# Mutating an antibody Fv against a Thiotrichales nucleotidyltransferase domain protein

The target is the polymerase beta nucleotidyltransferase domain-containing protein from Thiotrichales.

Target sequence: MMNTETILTQLKQFKQQYAQQYHLKSLGIFGSHARHQATSSSDIDIFFETDTPNLLTTARLQQELTELLHCRVDLIRLRPSMNPKLKAHIISEAIYV

Starting Fv, numbered sequentially along each chain: VH: EVQLVQSGAEVKKPGASVKVSCKASGYTFTNYIIHWVRQAPGQGLEWMGRIFFVDGYTNYAQKFQGRVTMTRDTSISTAYMELSRLRSDDTAVYYCARKLLAYWGQGTLVTVSS VL: QSVLTQPPSVSEAPRQRVTISCSGSSSNIGSNNVHWYQQLPGKAPKLLIYYNNNREAGVSDRFSGSKSGTSASLAISGLQSEDEADYYCAAQVPGTRTWVFGGGTKLTVL

Predicted starting complex, target first:
Amino acid sequence: MMNTETILTQLKQFKQQYAQQYHLKSLGIFGSHARHQATSSSDIDIFFETDTPNLLTTARLQQELTELLHCRVDLIRLRPSMNPKLKAHIISEAIYV
Amino acid sequence: EVQLVQSGAEVKKPGASVKVSCKASGYTFTNYIIHWVRQAPGQGLEWMGRIFFVDGYTNYAQKFQGRVTMTRDTSISTAYMELSRLRSDDTAVYYCARKLLAYWGQGTLVTVSS
Amino acid sequence: QSVLTQPPSVSEAPRQRVTISCSGSSSNIGSNNVHWYQQLPGKAPKLLIYYNNNREAGVSDRFSGSKSGTSASLAISGLQSEDEADYYCAAQVPGTRTWVFGGGTKLTVL
Repeated sequence: MMNTETILTQLKQFKQQYAQQYHLKSLGIFGSHARHQATSSSDIDIFFETDTPNLLTTARLQQELTELLHCRVDLIRLRPSMNPKLKAHIISEAIYV
Repeated sequence: EVQLVQSGAEVKKPGASVKVSCKASGYTFTNYIIHWVRQAPGQGLEWMGRIFFVDGYTNYAQKFQGRVTMTRDTSISTAYMELSRLRSDDTAVYYCARKLLAYWGQGTLVTVSS
Repeated sequence: QSVLTQPPSVSEAPRQRVTISCSGSSSNIGSNNVHWYQQLPGKAPKLLIYYNNNREAGVSDRFSGSKSGTSASLAISGLQSEDEADYYCAAQVPGTRTWVFGGGTKLTVL
């Protein structure tokens, strides 16, 4: 299992190389890995922002990140219309790359 | 957790095509990226390309661009690799693999001889 | 035309330690991470180490990896006859989405 520092390094490199392809305005982690409480069975909680949302692009992004991080990924798009308590929770834990 | 089971060995003549299958069993998740890697007898590993199971998007190694086609059938959780205009130096074991090349199929020997 | 260079063979006595090197360039190993695979005779490759020093689940702690600059190393301690295999380093080339493998190293346990 990768530690948080390695996860962030790989995500930063990914964003630098692929932000245009996936239309990424932002990318980061939250949840147990951001809190340094992850176990070997923990999913990696990832958020992103985009000005051009697309379900198929998001599905491809999830597959790419799952391979990149060698771990199951929960991918959430931050958007203005989402549940405001959920958005506030994600932002409160967020580590941006 | 996911097993990759490949089609059986094939013997082909130069100029023919071969299509190798790779079925993901024990898990029906369509969020796979499947890689294809080959190994000529007594030689090392050579990456050929990858396919995204969700939409069929592919990336090919330049060496195989124009000769390789990777496809998938999501209804049966199966990926395919087709190599055309075969020549004797295409004789190899062809593997499928997933998840940072951690999980590999058993390999499919393709022999190209006249 | 291997971008990653490995010695063709290494050997060491049982219960000893061996290292296998993988040399590359700044465009592959330098800014990229290295993965290591074991291939037993007649078998498909098996992932041992990913991102330089992370052991895959189920891999013995006798296996370890490191990277410095454009060079990476796989170390195997407490050598056993079951460790006789070919070992490959691999990296993903930035921007091209391609994978490159080293030429492989045959380990013999004498």

All structures here are computed, and every effect on binding is a prediction rather than a measurement.

## Heavy T30Y

What does a large aromatic side chain do at this CDR-H1 position?

Result: The mutation is predicted to be tolerated, with no clear gain, and is not kept. Both residues hydrogen-bond to target Q63 through the backbone, which probably makes the side chain unimportant.

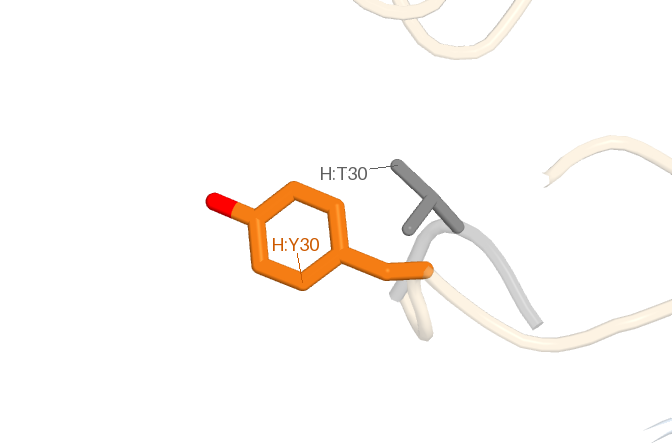
Heavy T30Y has no target residue near enough to draw; close-ups show old side chains in gray, new ones in orange and target residues in blue. The close-ups each come from a single predicted structure, whose polar contacts are dashed; a bond that most other predictions lack is treated as absent in the text.

## Light R97Y

How does tyrosine compare with arginine in CDR-L3?

Result: Predicted binding is stronger, and this variant becomes the parent sequence. Tyrosine preserves the contact with target Y18 and the hydrogen bond to target Q21. Backbone hydrogen bonds appear from light G95, light T96 and heavy K99 to target Q17, Y18 and E67, respectively, suggesting better-seated loops.

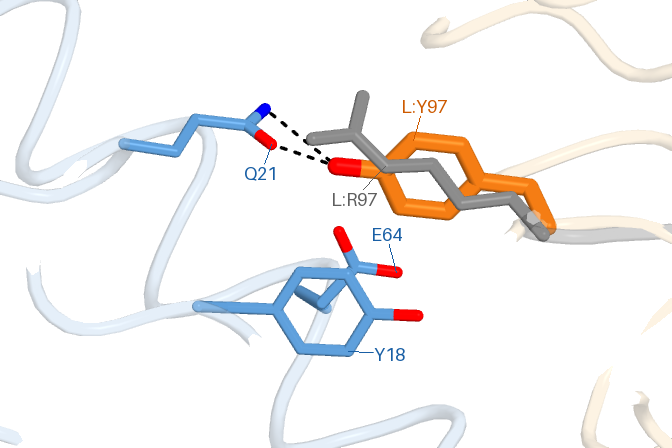
Light R97Y with target Y18, Q21 and E64.

## Heavy L100Y

What happens when a CDR-H3 leucine becomes tyrosine?

Result: The variant is predicted to bind worse and is dropped. Tyrosine keeps the backbone bond to target E67 but lies against target E67 and L68 instead of H70. Light E56 also loses target H70, so a looser hold on that histidine may contribute.

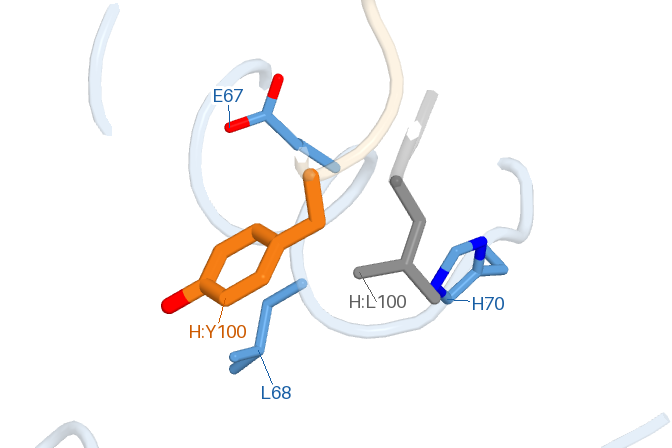
Heavy L100Y with target E67, L68 and H70.

## Heavy F53Y + light P94V

What follows from adding a hydroxyl in CDR-H2 and replacing a CDR-L3 proline?

Result: The pair underperforms in silico, and the parent sequence stands. Either heavy-chain ring only grazes target Q63, while light V94 sits more closely against target Q17. Contacts are gained elsewhere too, so they do not explain the decline.

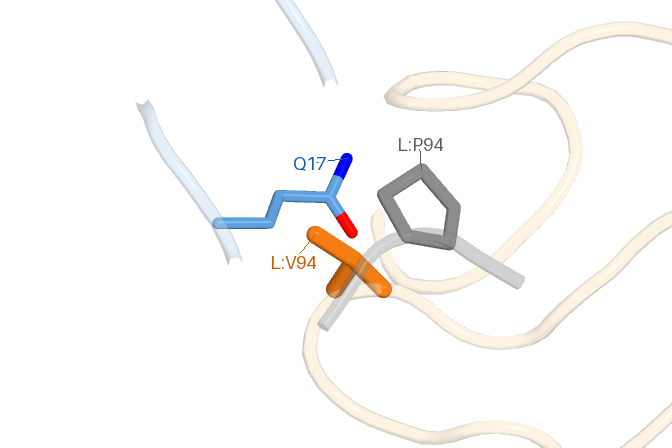
Light P94V with target Q17.

## Heavy D55N + heavy L100F

How does the Fv respond to neutralizing a CDR-H2 acid and placing phenylalanine in CDR-H3?

Result: Predicted binding is far weaker, and neither mutation is kept. In the parent sequence, heavy D55 forms a salt bridge with target R60, and heavy L100 rests against target H70. Asparagine cannot form that bridge, but the variant cannot be placed reliably on the target, leaving the cause uncertain.

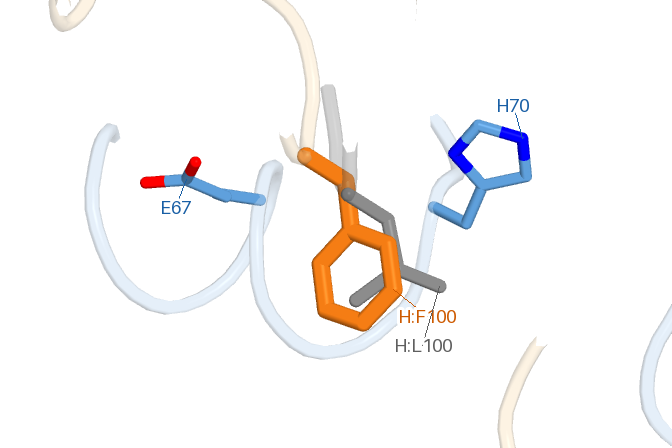
Heavy L100F with target E67 and H70.

## Heavy K99R + light Y50F

What do conservative swaps in CDR-H3 and the light framework do?

Result: Together they are predicted to be advantageous, and both enter the parent sequence. Heavy R99 loses lysine's backbone bond to target H70 but lies along both H70 and C71. Light F50 still meets target M2 and H70, and heavy Y103 now joins in at that histidine. Fuller packing there may explain the pair's gain.

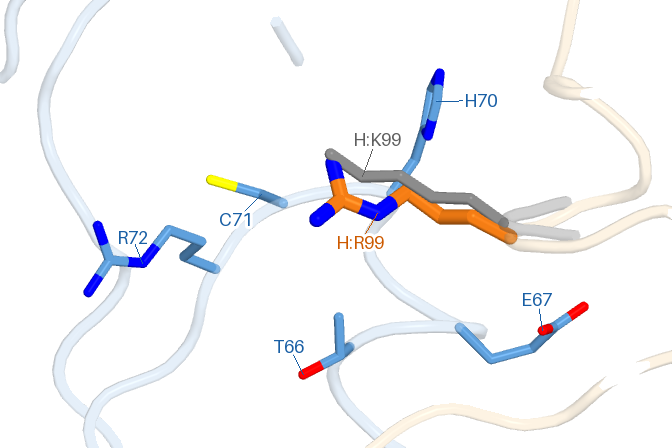
Heavy K99R with target T66, E67, H70, C71 and R72.

## Heavy Y57F

Does this CDR-H2 hydroxyl matter?

Result: Predicted binding is essentially unchanged, so tyrosine stays. Either ring leans against target R60, suggesting that the hydroxyl adds little.

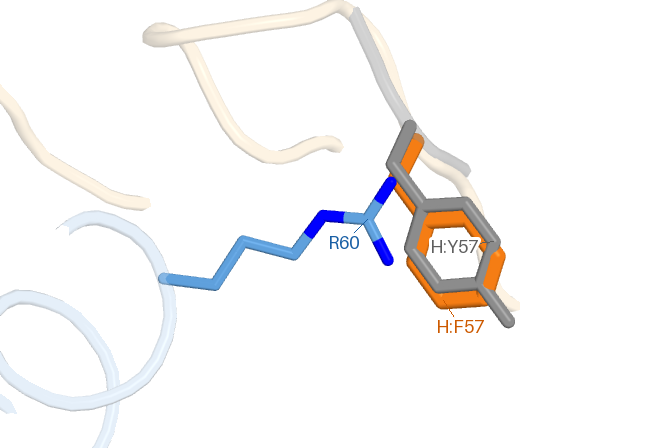
Heavy Y57F with target R60.

## Heavy D55E + heavy Y57W

What comes of a longer acid and a larger ring in CDR-H2?

Result: This variant is a poorer predicted binder and is set aside. The salt bridge and ring contact with target R60 persist, but the acid leaves target L56, and heavy V54 loses target A59. The extra bulk may displace the loop.

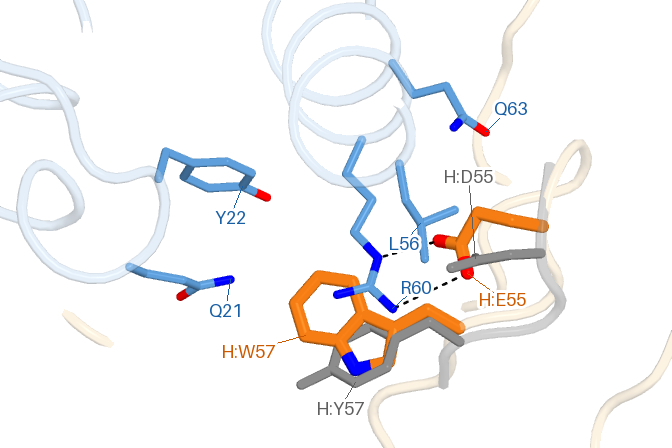
Heavy D55E + heavy Y57W with target residues including L56, R60 and Q63.

## Heavy Y32A + light Q92R

What happens when CDR-H1 sheds a ring and CDR-L3 takes on a positive charge?

Result: The variant outperforms in silico and becomes the parent sequence. Where light Q92 has no lasting contact, arginine hydrogen-bonds to target Y18 and forms a salt bridge with target E64. Heavy A32 lacks tyrosine's backbone bond to target Q63, and heavy R99 and L100 lose theirs to target E67. The new charge pair plausibly outweighs these losses, though neither mutation is tested alone.

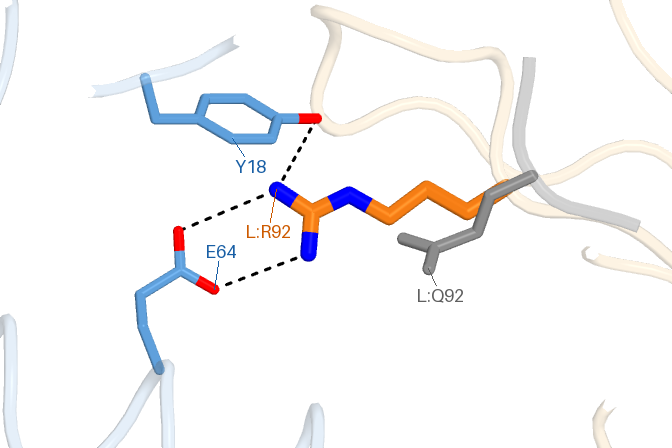
Light Q92R with target Y18 and E64.

## Light R92Y + light T96L

How does a more hydrophobic CDR-L3 fare?

Result: It is predicted to bind much worse and is dropped. Light Y92 still hydrogen-bonds to target Y18 but has no charge to pair with target E64. Light L96 loses the backbone bond to target Y18, and light G95 loses its bonds to target Q17 and Y18, suggesting that the loop shifts.

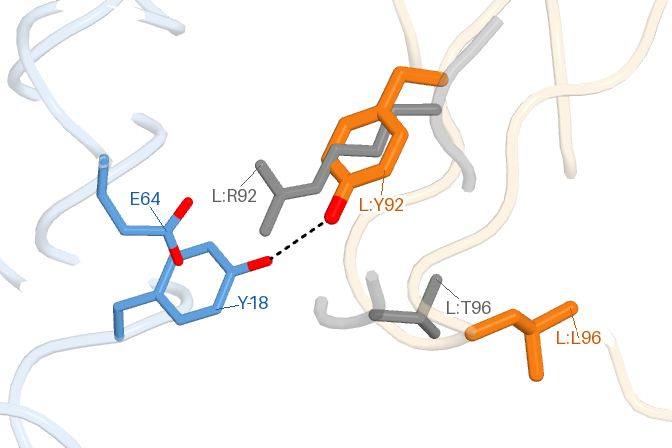
Light R92Y + light T96L with target Y18 and E64.

## Heavy Y57F

Does removing this CDR-H2 hydroxyl act differently in the current parent sequence?

Result: The mutation is again predicted to be tolerated without clear benefit, and tyrosine remains. Both rings contact target R60, as before.

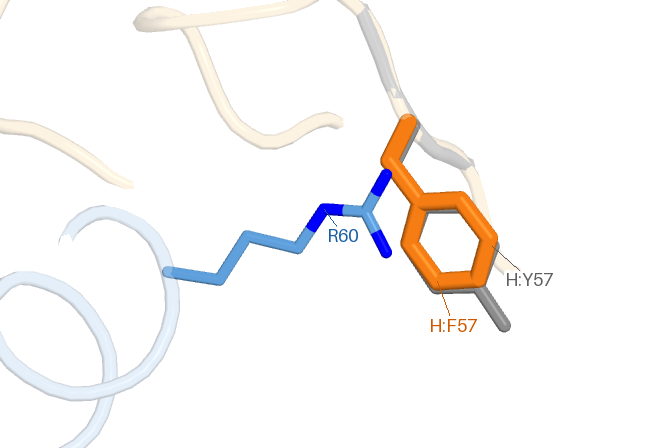
Heavy Y57F beside target R60.

## Light N33Y + light P94V

What do a CDR-L1 tyrosine and a CDR-L3 valine do together?

Result: They are predicted to be severely damaging and are not kept. Unlike asparagine, light Y33 contacts and hydrogen-bonds to target Q10, while light V94 only brushes target Q17. However, light R92 loses its salt bridge to target E64, and light G95 its backbone bonds to target Q17 and Y18. Those losses probably dominate.

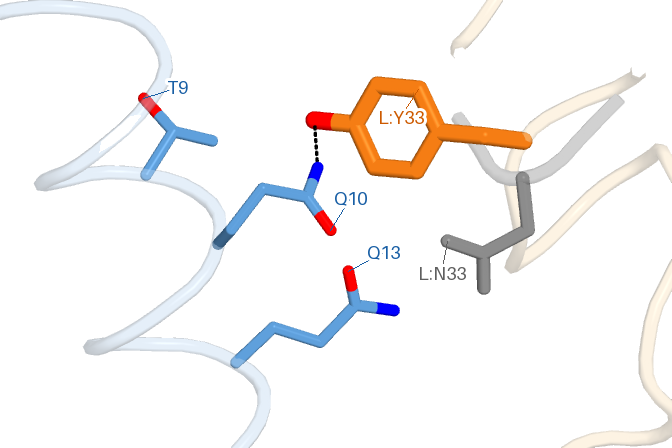
Light N33Y with target T9, Q10 and Q13.

## Heavy N31F + heavy R99Y

What is the effect of new aromatic rings in CDR-H1 and CDR-H3?

Result: Predicted binding is weaker, so the parent sequence stands. Heavy F31 gains contact with target Q62, and heavy Y99 adds target T66 and hydrogen bonds to target H70 and C71. Meanwhile, heavy Y103 leaves target H70, and light S31 loses its bond to target Q13. These mixed changes offer no clear explanation.

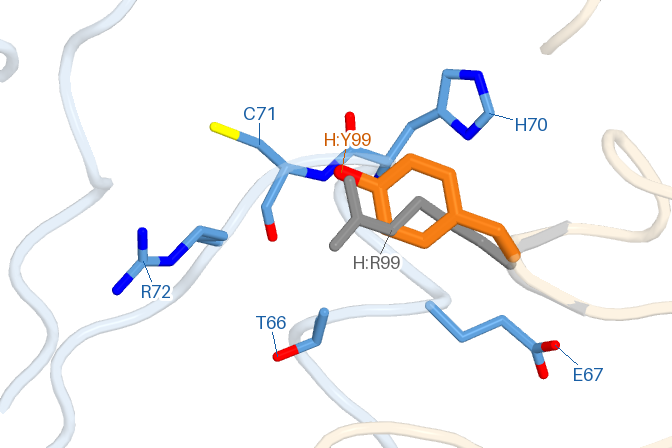
Heavy R99Y with target T66, E67, H70, C71 and R72.

## Light W99Y

How does a smaller aromatic ring behave in CDR-L3?

Result: The variant underperforms in silico, and tryptophan stays. Both residues only skim target E67, but heavy F52 loses contact with target E64. Tryptophan may act indirectly, supporting the neighboring heavy chain.

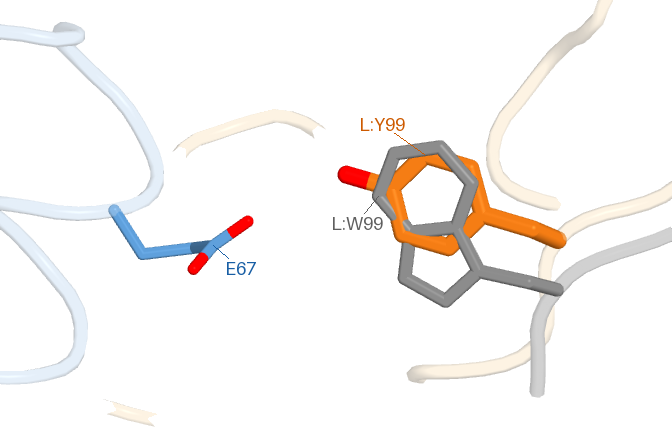
Light W99Y with target E67.

## Heavy I33A + heavy Y103D

What follows from alanine in CDR-H1 and aspartate in CDR-H3?

Result: This is a far poorer predicted binder and is discarded. Heavy I33 fits against target Q63 and E64, and heavy Y103 against target H70, whereas their replacements make little or no contact. Lost packing is a likely cause.

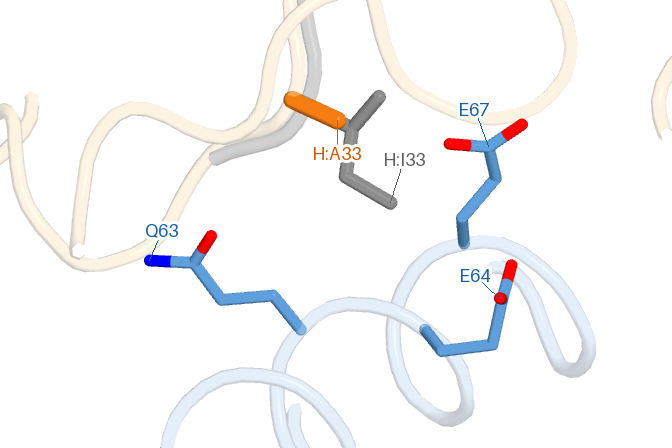
Heavy I33A with target Q63, E64 and E67.

## Light R92I + light P94Q

How does CDR-L3 respond to isoleucine and glutamine at these positions?

Result: Predicted binding is much weaker, and neither mutation is kept. Light I92 loses arginine's links to target Y18 and E64, and light Q94, like proline, hardly reaches target Q17. Light G95 again loses its backbone bonds, suggesting that these and the salt bridge depend on the same loop position.

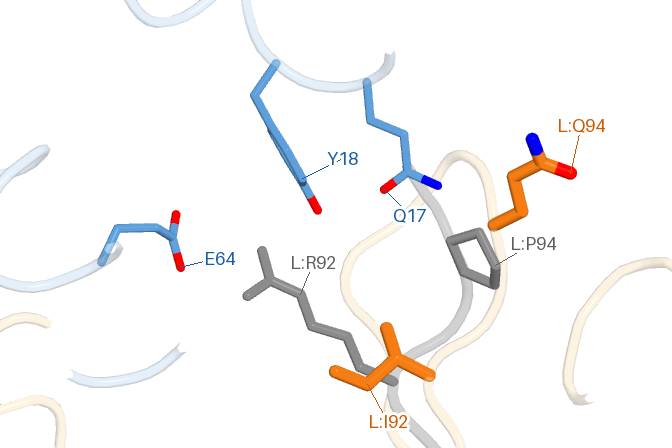
Light R92I + light P94Q with target Q17, Y18 and E64.

## Heavy L100Y + light N33A

What happens when the CDR-H3 tyrosine is paired with alanine in CDR-L1?

Result: The pair is predicted to bind far worse and is dropped. Heavy Y100 keeps target H70 and adds target E67, but heavy R99 loses target H70 and C71, and heavy I33 loses target E64. Neither residue at light 33 makes steady contact. The ring may crowd its neighbors, though alanine could also act indirectly.

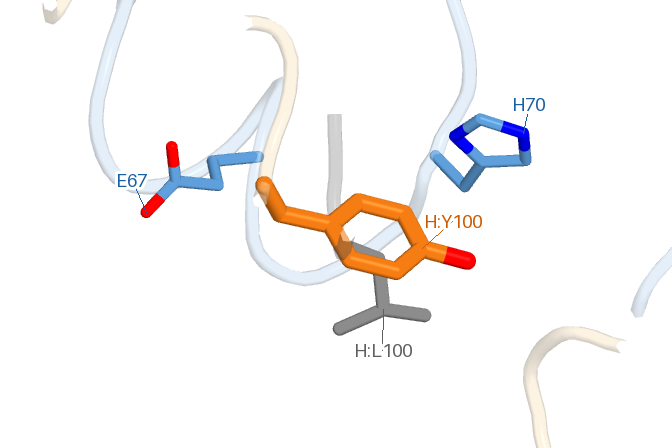
Heavy L100Y with target E67 and H70.

## Heavy Y32A + heavy K99R + light Y50F + light Q92R + light R97Y

These mutations make up the best design, which is predicted to bind far better than the starting Fv and has a confidently modeled interface.

Final sequence: VH: EVQLVQSGAEVKKPGASVKVSCKASGYTFTNAIIHWVRQAPGQGLEWMGRIFFVDGYTNYAQKFQGRVTMTRDTSISTAYMELSRLRSDDTAVYYCARRLLAYWGQGTLVTVSS VL: QSVLTQPPSVSEAPRQRVTISCSGSSSNIGSNNVHWYQQLPGKAPKLLIFYNNNREAGVSDRFSGSKSGTSASLAISGLQSEDEADYYCAARVPGTYTWVFGGGTKLTVL

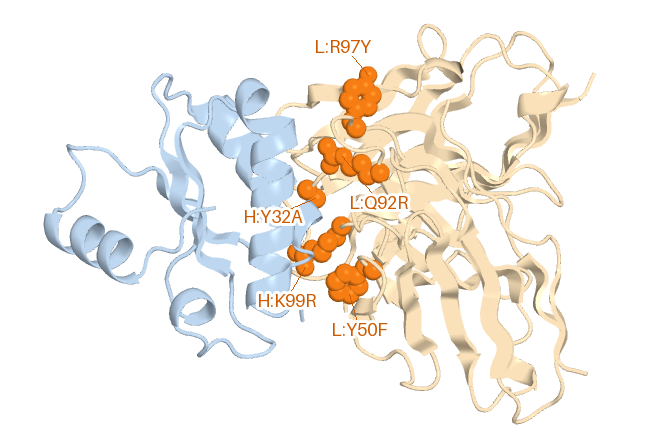
The final complex, with the target pale blue, the binder pale orange and the mutated side chains as orange spheres.

## What this target wants from a binder

Along the target helix spanning L56 to L68, the predictions favor complementary charges amid hydrophobic packing. Heavy D55 pairs with target R60, heavy R50 and light R92 pair with target E64, and heavy H35 hydrogen-bonds to target E67. Heavy I33, F52 and V54 supply nonpolar bulk, and either tyrosine or phenylalanine serves at heavy 57.

Around target H70, they favor a close fit from arginine at heavy 99, leucine at heavy 100, rings at heavy 103 and light 50, and a hydrogen-bonding glutamate at light 56. Nearby, light Y51 covers target M2, Q10 and L68.

At target Q17 and Y18, they favor backbone hydrogen bonds from light G95 and T96. Light Y97 and W99 seem to help indirectly, as neither is a main contact in the final complex.

The predictions argue against aromatic residues at heavy 100 and tyrosine at light 99. On evidence from paired mutations only, they also disfavor replacing heavy D55, light R92 or light P94, or shrinking heavy I33 and Y103 together. Above all, they favor preserving the light R92 salt bridge and the CDR-L3 backbone bonds over adding contacts elsewhere.